The starting design is a 64-residue helical minibinder that rests mainly its second and third helices against the target, a DNA-binding transcriptional regulator of the ArsR family from Gammaproteobacteria.

Target sequence: MKRQTAINAFAALAHDVRLGIFQRLVEAGPAGMAAGRIADKLAISPSSLTFHIAHLERAGLVHSRREGRSIIYSADFGAMGSLVDFLTDKCCGGQPEVCRDLGRKQHKAS

Starting binder: SSRLRRIARRARRLAEKAIRKAEESGNEPAVKMLRRFEKAIKILEERGNEELLEAVLKILEAMA

Backbone model:
Amino acid sequence: MKRQTAINAFAALAHDVRLGIFQRLVEAGPAGMAAGRIADKLAISPSSLTFHIAHLERAGLVHSRREGRSIIYSADFGAMGSLVDFLTDKCCGGQPEVCRDLGRKQHKAS
Amino acid sequence: SSRLRRIARRARRLAEKAIRKAEESGNEPAVKMLRRFEKAIKILEERGNEELLEAVLKILEAMA
């Protein structure tokens, strides 16, 4: 997994609503869950769901498909596994800014 | 440190609980993903990376 891809994925997960969305999709398994049901379970508006789930989709953590008149979202389990692997393969091996990306580009000026 | 061990222990217990739930649901992709979490917890604890281990814990807490 590329460094920038990992940064984008962590940024997408660094939000309570987006973590909640991702958890519901993991629990639903490969079959996924319809957008309306996700919004209902999280007690958020359809527009809020659309805004947040787009972040997860752009980061490659969630995919969508049409089933009839419904949009079904599912978690990308492989992508999430790769993100976790990235933490153990590169994190403490000499790239400190990767280990601190949640805190942002704080101090590697030189 | 004792904080590092506490975070790791909690993260492992949440991962185990999530794996059992995924197994009961027949959600094999989730089981495989969660076993990669278990591996990461072990490695991050061995390396003493408390910040990333805490981030992993927060993800697992949301998924529990």

The binder's Pro29, Ala30, Met33 and Phe37 cover a hydrophobic patch formed by target Val26, Pro30, Phe77, Met80 and Val84. Around it, binder Lys21 and Arg36 form salt bridges with target Glu27 and Asp85, while helix 3 adds nonpolar contacts. All structures and effects on binding described here are computed predictions, and none was measured in a laboratory. Each step edits the best binder so far, called the parent.

## Step 1: position 36

What does Arg36 to Asn do in helix 2?

Prediction: A large predicted loss. Arg36 pairs with target Asp85 and lies against Gly81, hydrogen bonding to its backbone. The variant cannot be placed reliably, probably because short, neutral Asn cannot replace the salt bridge. The parent stays.

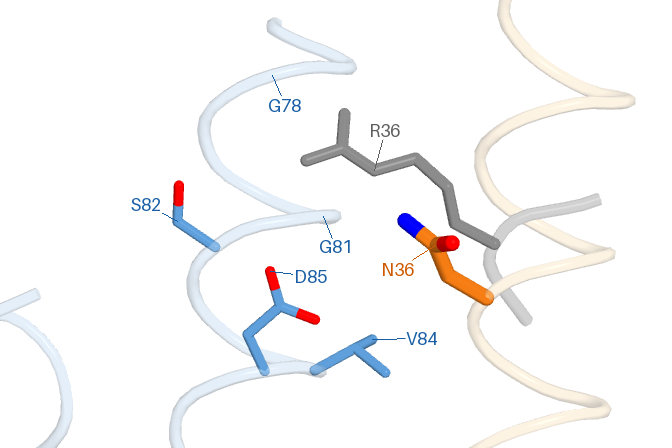
Arg36 to Asn, with the old side chain gray, the new one orange, and target residues including Gly81 and Asp85 blue. Here and below, any dashes link polar atoms that lie close in one sampled model; only those that persist from model to model count as bonds in the text.

## Step 2: position 29

How does the binder respond to Pro29 to Glu, early in helix 2?

Prediction: Predicted binding is reduced, so Pro29 remains. Both residues touch target Pro30 and Phe77, but these nonpolar rings plausibly suit proline better than a charged carboxylate.

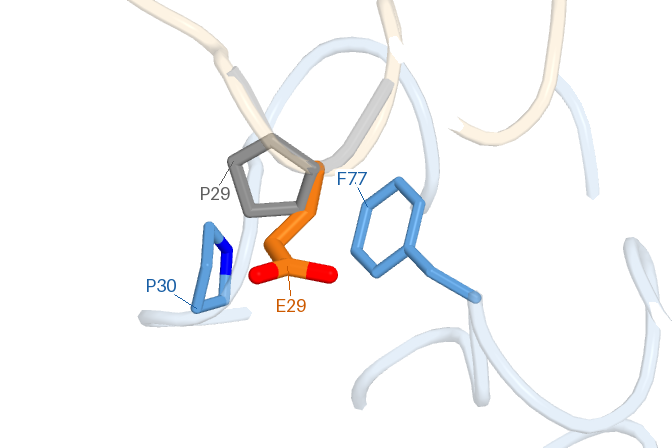
Pro29 to Glu beside target Pro30 and Phe77, with the old binder overlaid on the new pose.

## Step 3: position 37

What follows from Phe37 to Trp?

Prediction: Predicted affinity falls sharply, and the edit is dropped. Phe37 sits against target Met80 and Val84, whereas the Trp variant has no dependable binding arrangement. The larger ring may not fit this space.

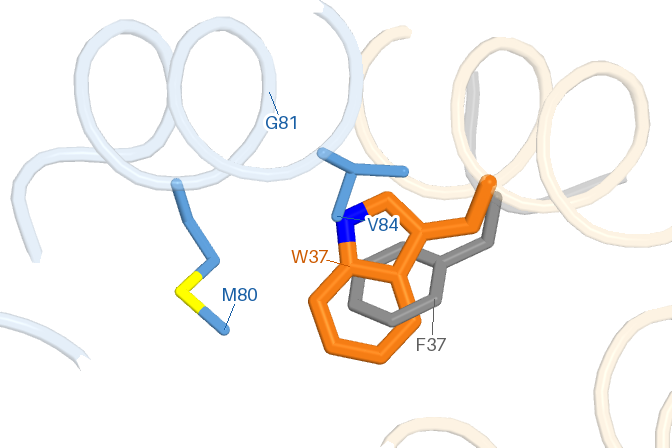
Phe37 to Trp near target Met80, Gly81 and Val84.

## Step 4: positions 44 and 47

What happens when Leu44 to Ser accompanies Arg47 to Tyr in helix 2?

Prediction: The pair gives a predicted loss and is discarded. Leu44 grazes target Leu87, while Ser44 has no lasting contact. Tyr47 lies against target Cys92 in place of Arg47's hydrogen bond to the Thr88 backbone. The binder also shifts, and its Arg36 loses the hydrogen bond to target Gly81. These lost bonds may matter, but either edit could be responsible.

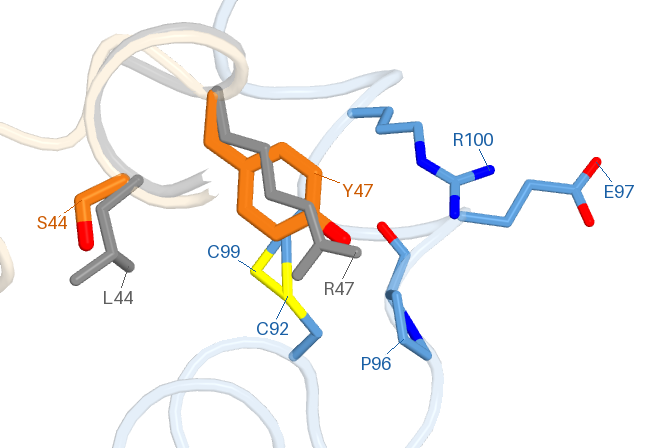
Leu44 to Ser and Arg47 to Tyr, with target Cys92, Pro96 and Cys99 and the old binder overlaid on the new pose.

## Step 5: positions 29 and 51

How do Pro29 to Arg and Glu51 to Gln fare together?

Prediction: Predicted binding is greatly reduced, and neither is kept. In the parent, Pro29 meets target Pro30 and Phe77, and Glu51 in helix 3 only brushes target Arg100. The variant's placement is uncertain. A charge at position 29 is a plausible cause, as in step 2, though it is not tested alone here.

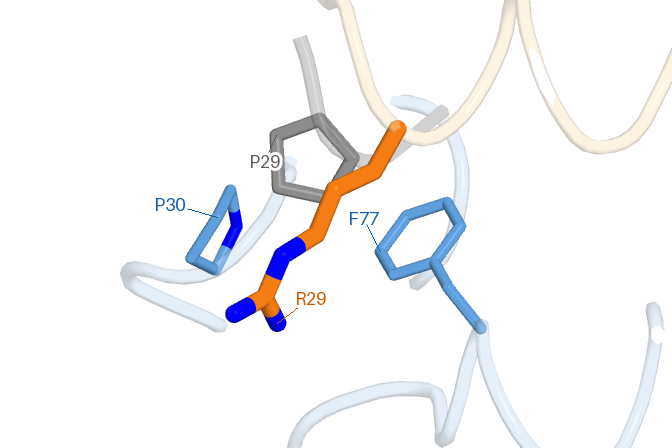
Pro29 to Arg beside target Pro30 and Phe77.

## Step 6: position 27

What is the effect of Asn27 to Arg, in the loop before helix 2?

Prediction: A steep predicted loss leaves the parent in place. Asn27 hydrogen bonds to the backbone of target Val26, and with Arg no convincing complex emerges. A short polar side chain may be needed to make this bond at close range.

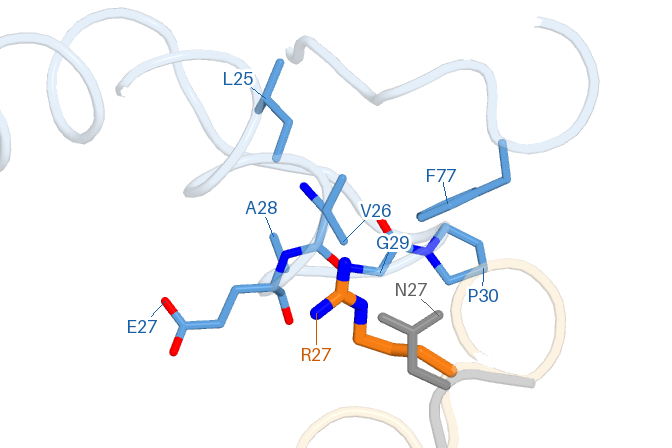
Asn27 to Arg, overlaid on the parent's pose, near target Val26, Glu27 and Pro30.

## Step 7: position 63

What does Met63 to Leu do at the end of helix 3?

Prediction: Predicted binding is greatly improved, and this variant becomes the parent. Met63 contacts target Phe22, while Leu63 also reaches Gln23 and Val26. In this setting, the branched side chain seems to settle more fully against the target helix.

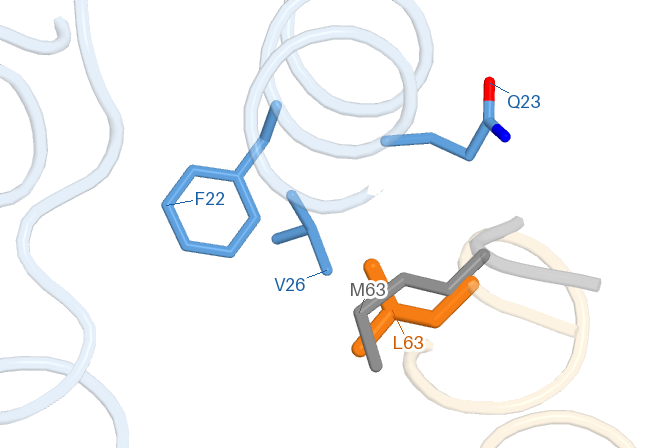
Met63 to Leu beside target Phe22, Gln23 and Val26.

## Step 8: positions 27 and 59

What comes of combining Asn27 to Leu with Ile59 to Met?

Prediction: Predicted affinity falls steeply, so both are dropped. The parent's Asn27 bonds to the target's Val26 backbone, and its Ile59 touches target Phe10 and Met80. The variant has no trustworthy placement. Leucine's side chain cannot make that hydrogen bond, a likely cost, although Met59 may contribute.

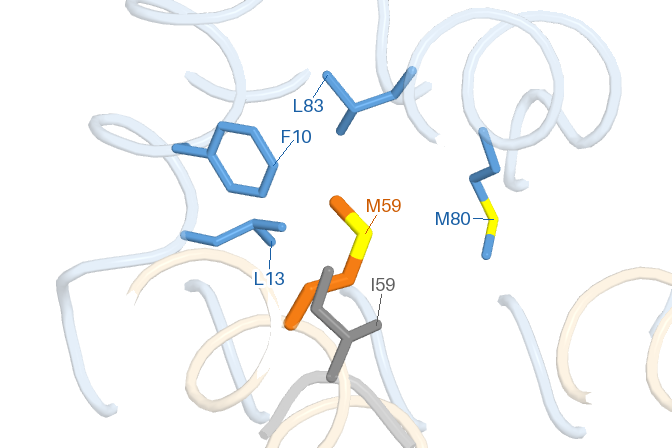
Ile59 to Met near target Phe10, Leu13, Met80 and Leu83.

## Step 9: positions 36 and 62

How does the parent respond to Arg36 to Lys with Ala62 to Gly?

Prediction: Predicted affinity rises, and both edits carry forward. Lys36 keeps the contact with target Gly81 and the salt bridge to Asp85, and adds packing against Val84 and Asp85. Ala62's contact with target Leu19 gives way to a backbone hydrogen bond between Gly62 and target Arg24.

Nearby, binder Lys58 now touches target Leu19, and binder Ile59 gains a backbone hydrogen bond with target Gln23 while leaving Met80. Binder Met33 loses target Phe77. The new contacts apparently outweigh the lost ones, but neither edit can be credited alone.

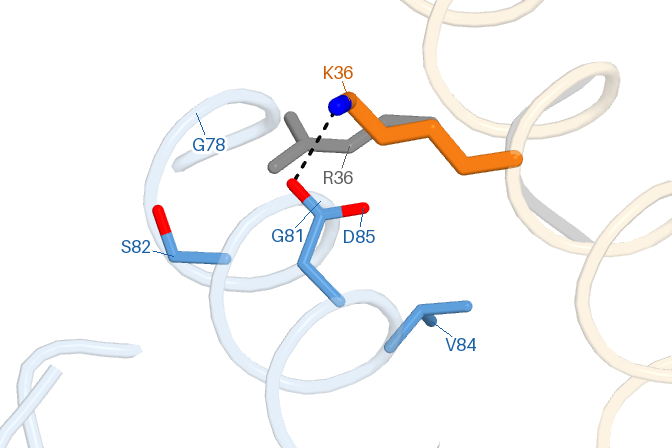
Arg36 to Lys near target Gly81, Val84 and Asp85.

## Step 10: position 36

What happens with Lys36 to Trp?

Prediction: The predicted loss is large, and Lys36 stays. Lysine contacts target Gly81, Val84 and Asp85, while the Trp variant finds no reliable seat. Like Asn, Trp is uncharged, which suggests that this position needs a positive partner for target Asp85.

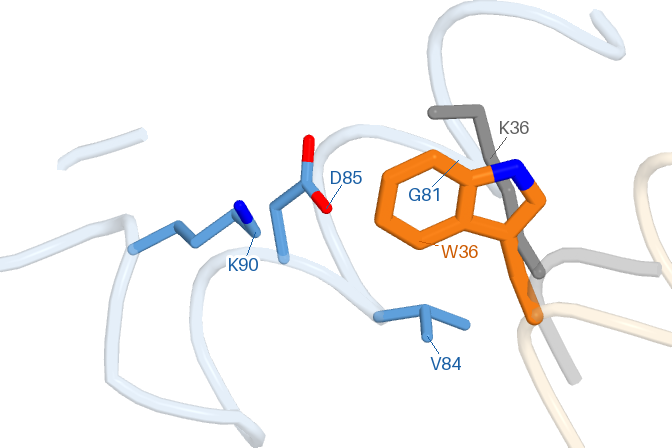
Lys36 to Trp near target Gly81, Val84, Asp85 and Lys90.

## Step 11: position 63

What does Leu63 to Met, restoring the starting residue, do now?

Prediction: Predicted binding is essentially unchanged, so Leu63 is retained. Leucine here touches target Gln23 and Val26, and Met reaches both plus Phe22. Binder Lys21, Met33 and Ala55 gain packing against target Glu27, Phe77 and Leu102 respectively, while binder Lys36 loses target Val84. Methionine now covers the surface it missed before step 7, so leucine's advantage appears to depend on the surrounding design.

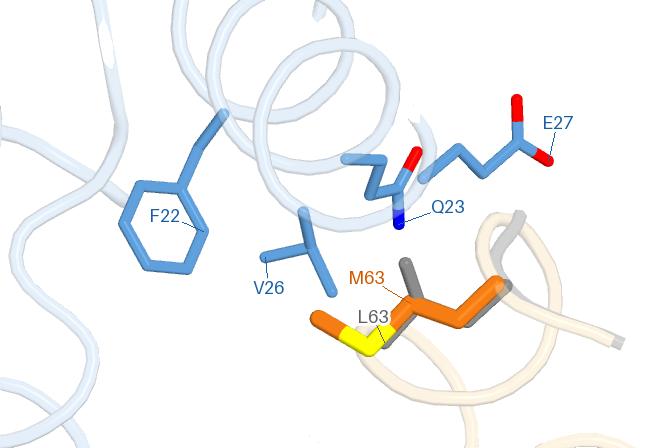
Leu63 to Met beside target Phe22, Gln23, Val26 and Glu27.

## Step 12: position 56

How does Val56 to Leu fare in helix 3?

Prediction: A predicted gain makes this the new parent. Val56 hardly reaches target Leu87, whereas Leu56 rests against it, and binder Met33 regains target Phe77. The longer side chain probably closes a small hydrophobic gap.

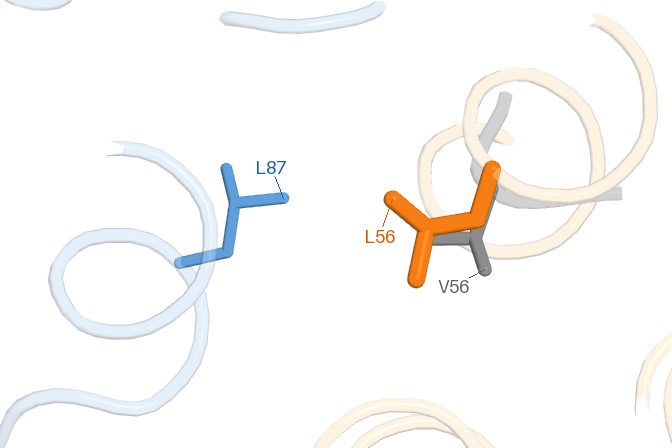
Val56 to Leu beside target Leu87.

## Step 13: position 51

What follows from the charge reversal Glu51 to Arg?

Prediction: Predicted affinity holds about level, and the parent stays. Glu51 lies against target Arg104. Arg51 instead touches target Gly103, with its charge close to that of Arg104, and binder Leu52 gains target Leu102. The added packing may offset any repulsion, or charge may matter little here.

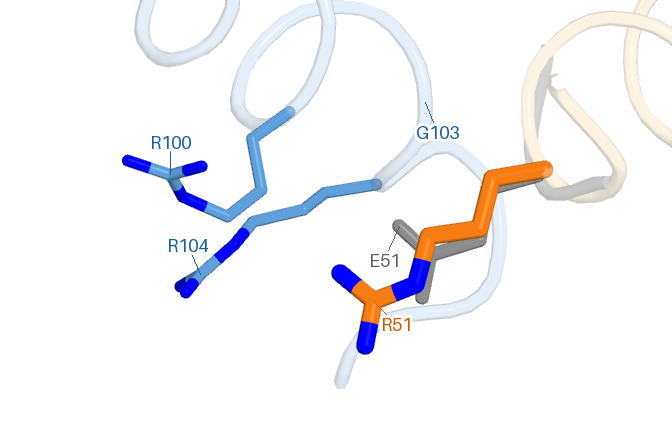
Glu51 to Arg near target Arg100, Gly103 and Arg104.

## Step 14: positions 30 and 51

What do Ala30 to Asp and Glu51 to Met do together?

Prediction: Predicted binding is severely reduced, and the pair is discarded. In the parent, Ala30 meets target Phe77 and Glu51 meets target Arg104. The variant cannot be positioned with confidence. Burying a carboxylate against an aromatic ring is a likely penalty, though this step alone cannot separate the edits.

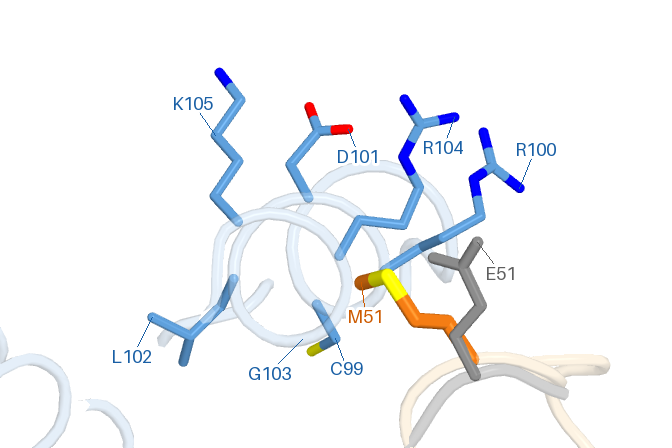
Glu51 to Met, overlaid on the parent's pose, near target Arg100, Gly103 and Arg104.

## Step 15: positions 51 and 55

What results from Glu51 to Arg with Ala55 to Gly?

Prediction: There is little change in predicted binding, and neither edit is adopted. Position 51 loses its contact with target Arg104, and binder Leu52 leaves target Cys99. Neither Ala55 nor Gly55 steadily touches the target. The lost contacts seem to contribute little.

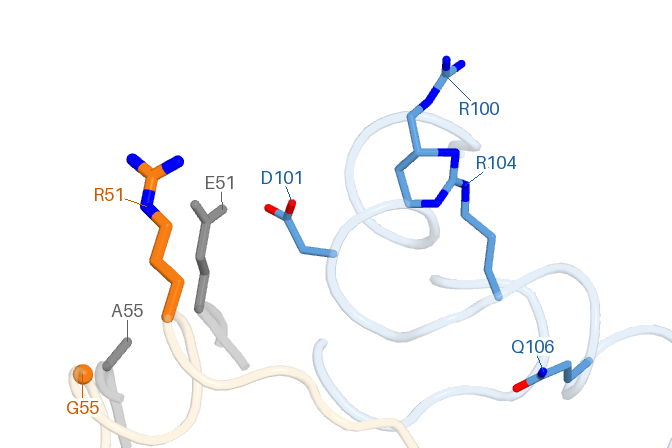
Glu51 to Arg and Ala55 to Gly, with target Arg100, Asp101, Arg104 and Gln106.

## Step 16: position 18

What does Ala18 to Leu do in helix 1?

Prediction: Predicted affinity is about the same, so Ala18 remains. Neither residue engages the target, yet contacts along helix 3 change. Binder Ile59 gains target Phe10 and Met80, and binder Leu63 gains target Phe22. Binder Lys58 and Ile59 lose their backbone hydrogen bonds with target Gln23, and Lys58 leaves target Leu19. These exchanges may roughly cancel.

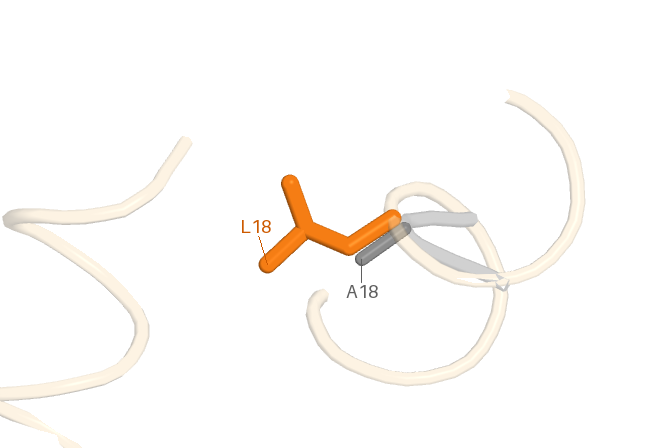
Ala18 to Leu, with no target residue close enough to be drawn.

## Step 17: position 52

How does Leu52 to Met affect the design?

Prediction: No clear predicted gain or loss results, and Leu52 stays. Both side chains contact target Leu87 and Cys99, and Met also reaches Phe10. Either hydrophobic residue seems adequate, and the extra contact brings no evident benefit.

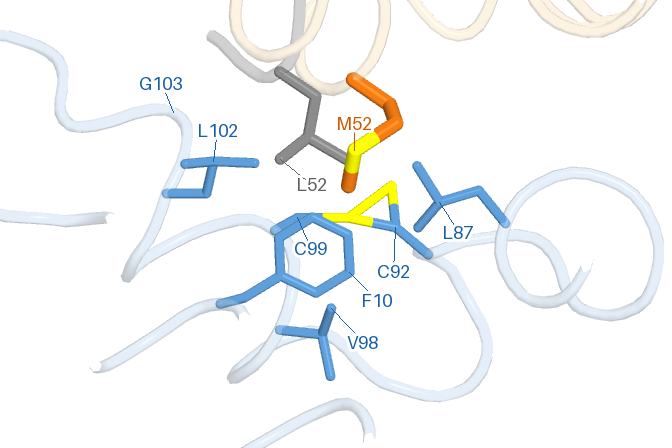
Leu52 to Met near target Phe10, Leu87 and Cys99.

## Step 18: position 39

What is the effect of Lys39 to Arg in helix 2?

Prediction: Predicted binding is effectively unchanged, and the parent is kept. Neither side chain makes a lasting target contact, so exchanging one positive residue for another presumably leaves the interface alone.

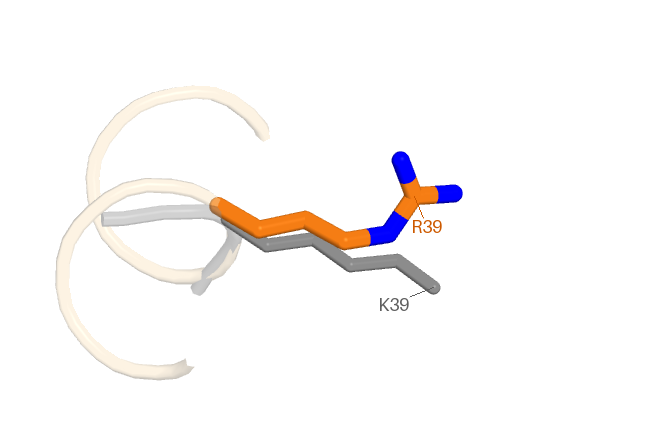
Lys39 to Arg, with no target residue near enough to show.

## Step 19: position 51

What does Glu51 to Met do by itself?

Prediction: Predicted affinity barely moves, so Glu51 stays. Met51 keeps the contact with target Arg104 and adds Gly103 and Gln106, while binder Leu52 and Lys58 lose target Cys99 and Leu19 respectively. Because Met51 is tolerated alone in the same parent, Ala30 to Asp is the likely cause of the predicted loss in step 14.

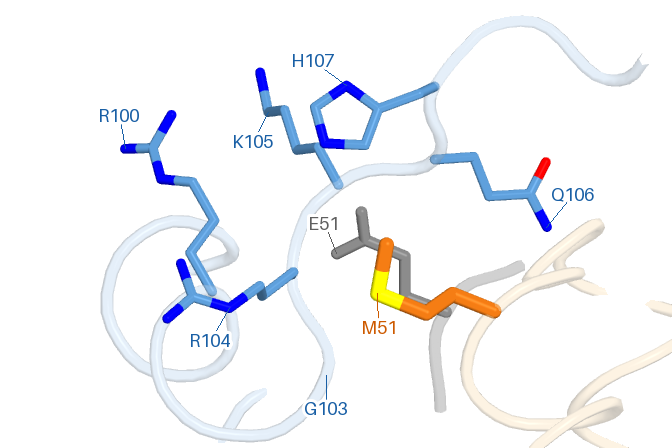
Glu51 to Met near target Gly103, Arg104 and Gln106.

## The final design

The best design is the parent from step 12, carrying Arg36 to Lys, Val56 to Leu, Ala62 to Gly and Met63 to Leu. Its predicted binding is greatly improved over the start, and its interface is modelled with confidence.

Final binder: SSRLRRIARRARRLAEKAIRKAEESGNEPAVKMLRKFEKAIKILEERGNEELLEALLKILEGLA

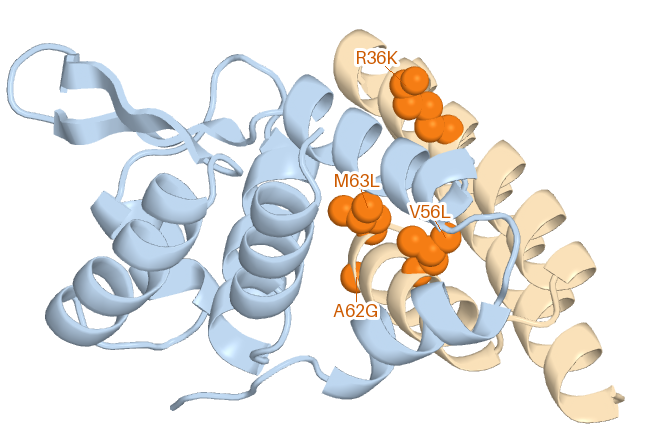
The final complex, with the target pale blue, the binder pale orange and side chains that differ from the start as orange spheres.

The predictions favor a closely fitted nonpolar face on helix 2, with binder Pro29 and Ala30 against target Phe77, and binder Met33 and Phe37 around target Met80. Polar anchors flank it: binder Asn27 bonds to the target's Val26 backbone, and Lys or Arg at position 36 pairs with target Asp85. The links from binder Lys21 to target Glu27 and from binder Arg47 to target Thr88 persist, though neither is tested alone.

On helix 3, the predictions favor Leu56 reaching target Leu87, and a hydrophobic residue at position 63 covering target Gln23 and Val26. Binder Gly62 is supported only in combination with Lys36. Positions 18, 39, 51, 52 and 55 tolerate substitutions without predicted benefit. The edits to avoid, as far as these predictions show, are those that put charge at positions 29 or 30, replace Asn27 with a bulkier residue, enlarge Phe37 to Trp, or remove the positive charge at position 36.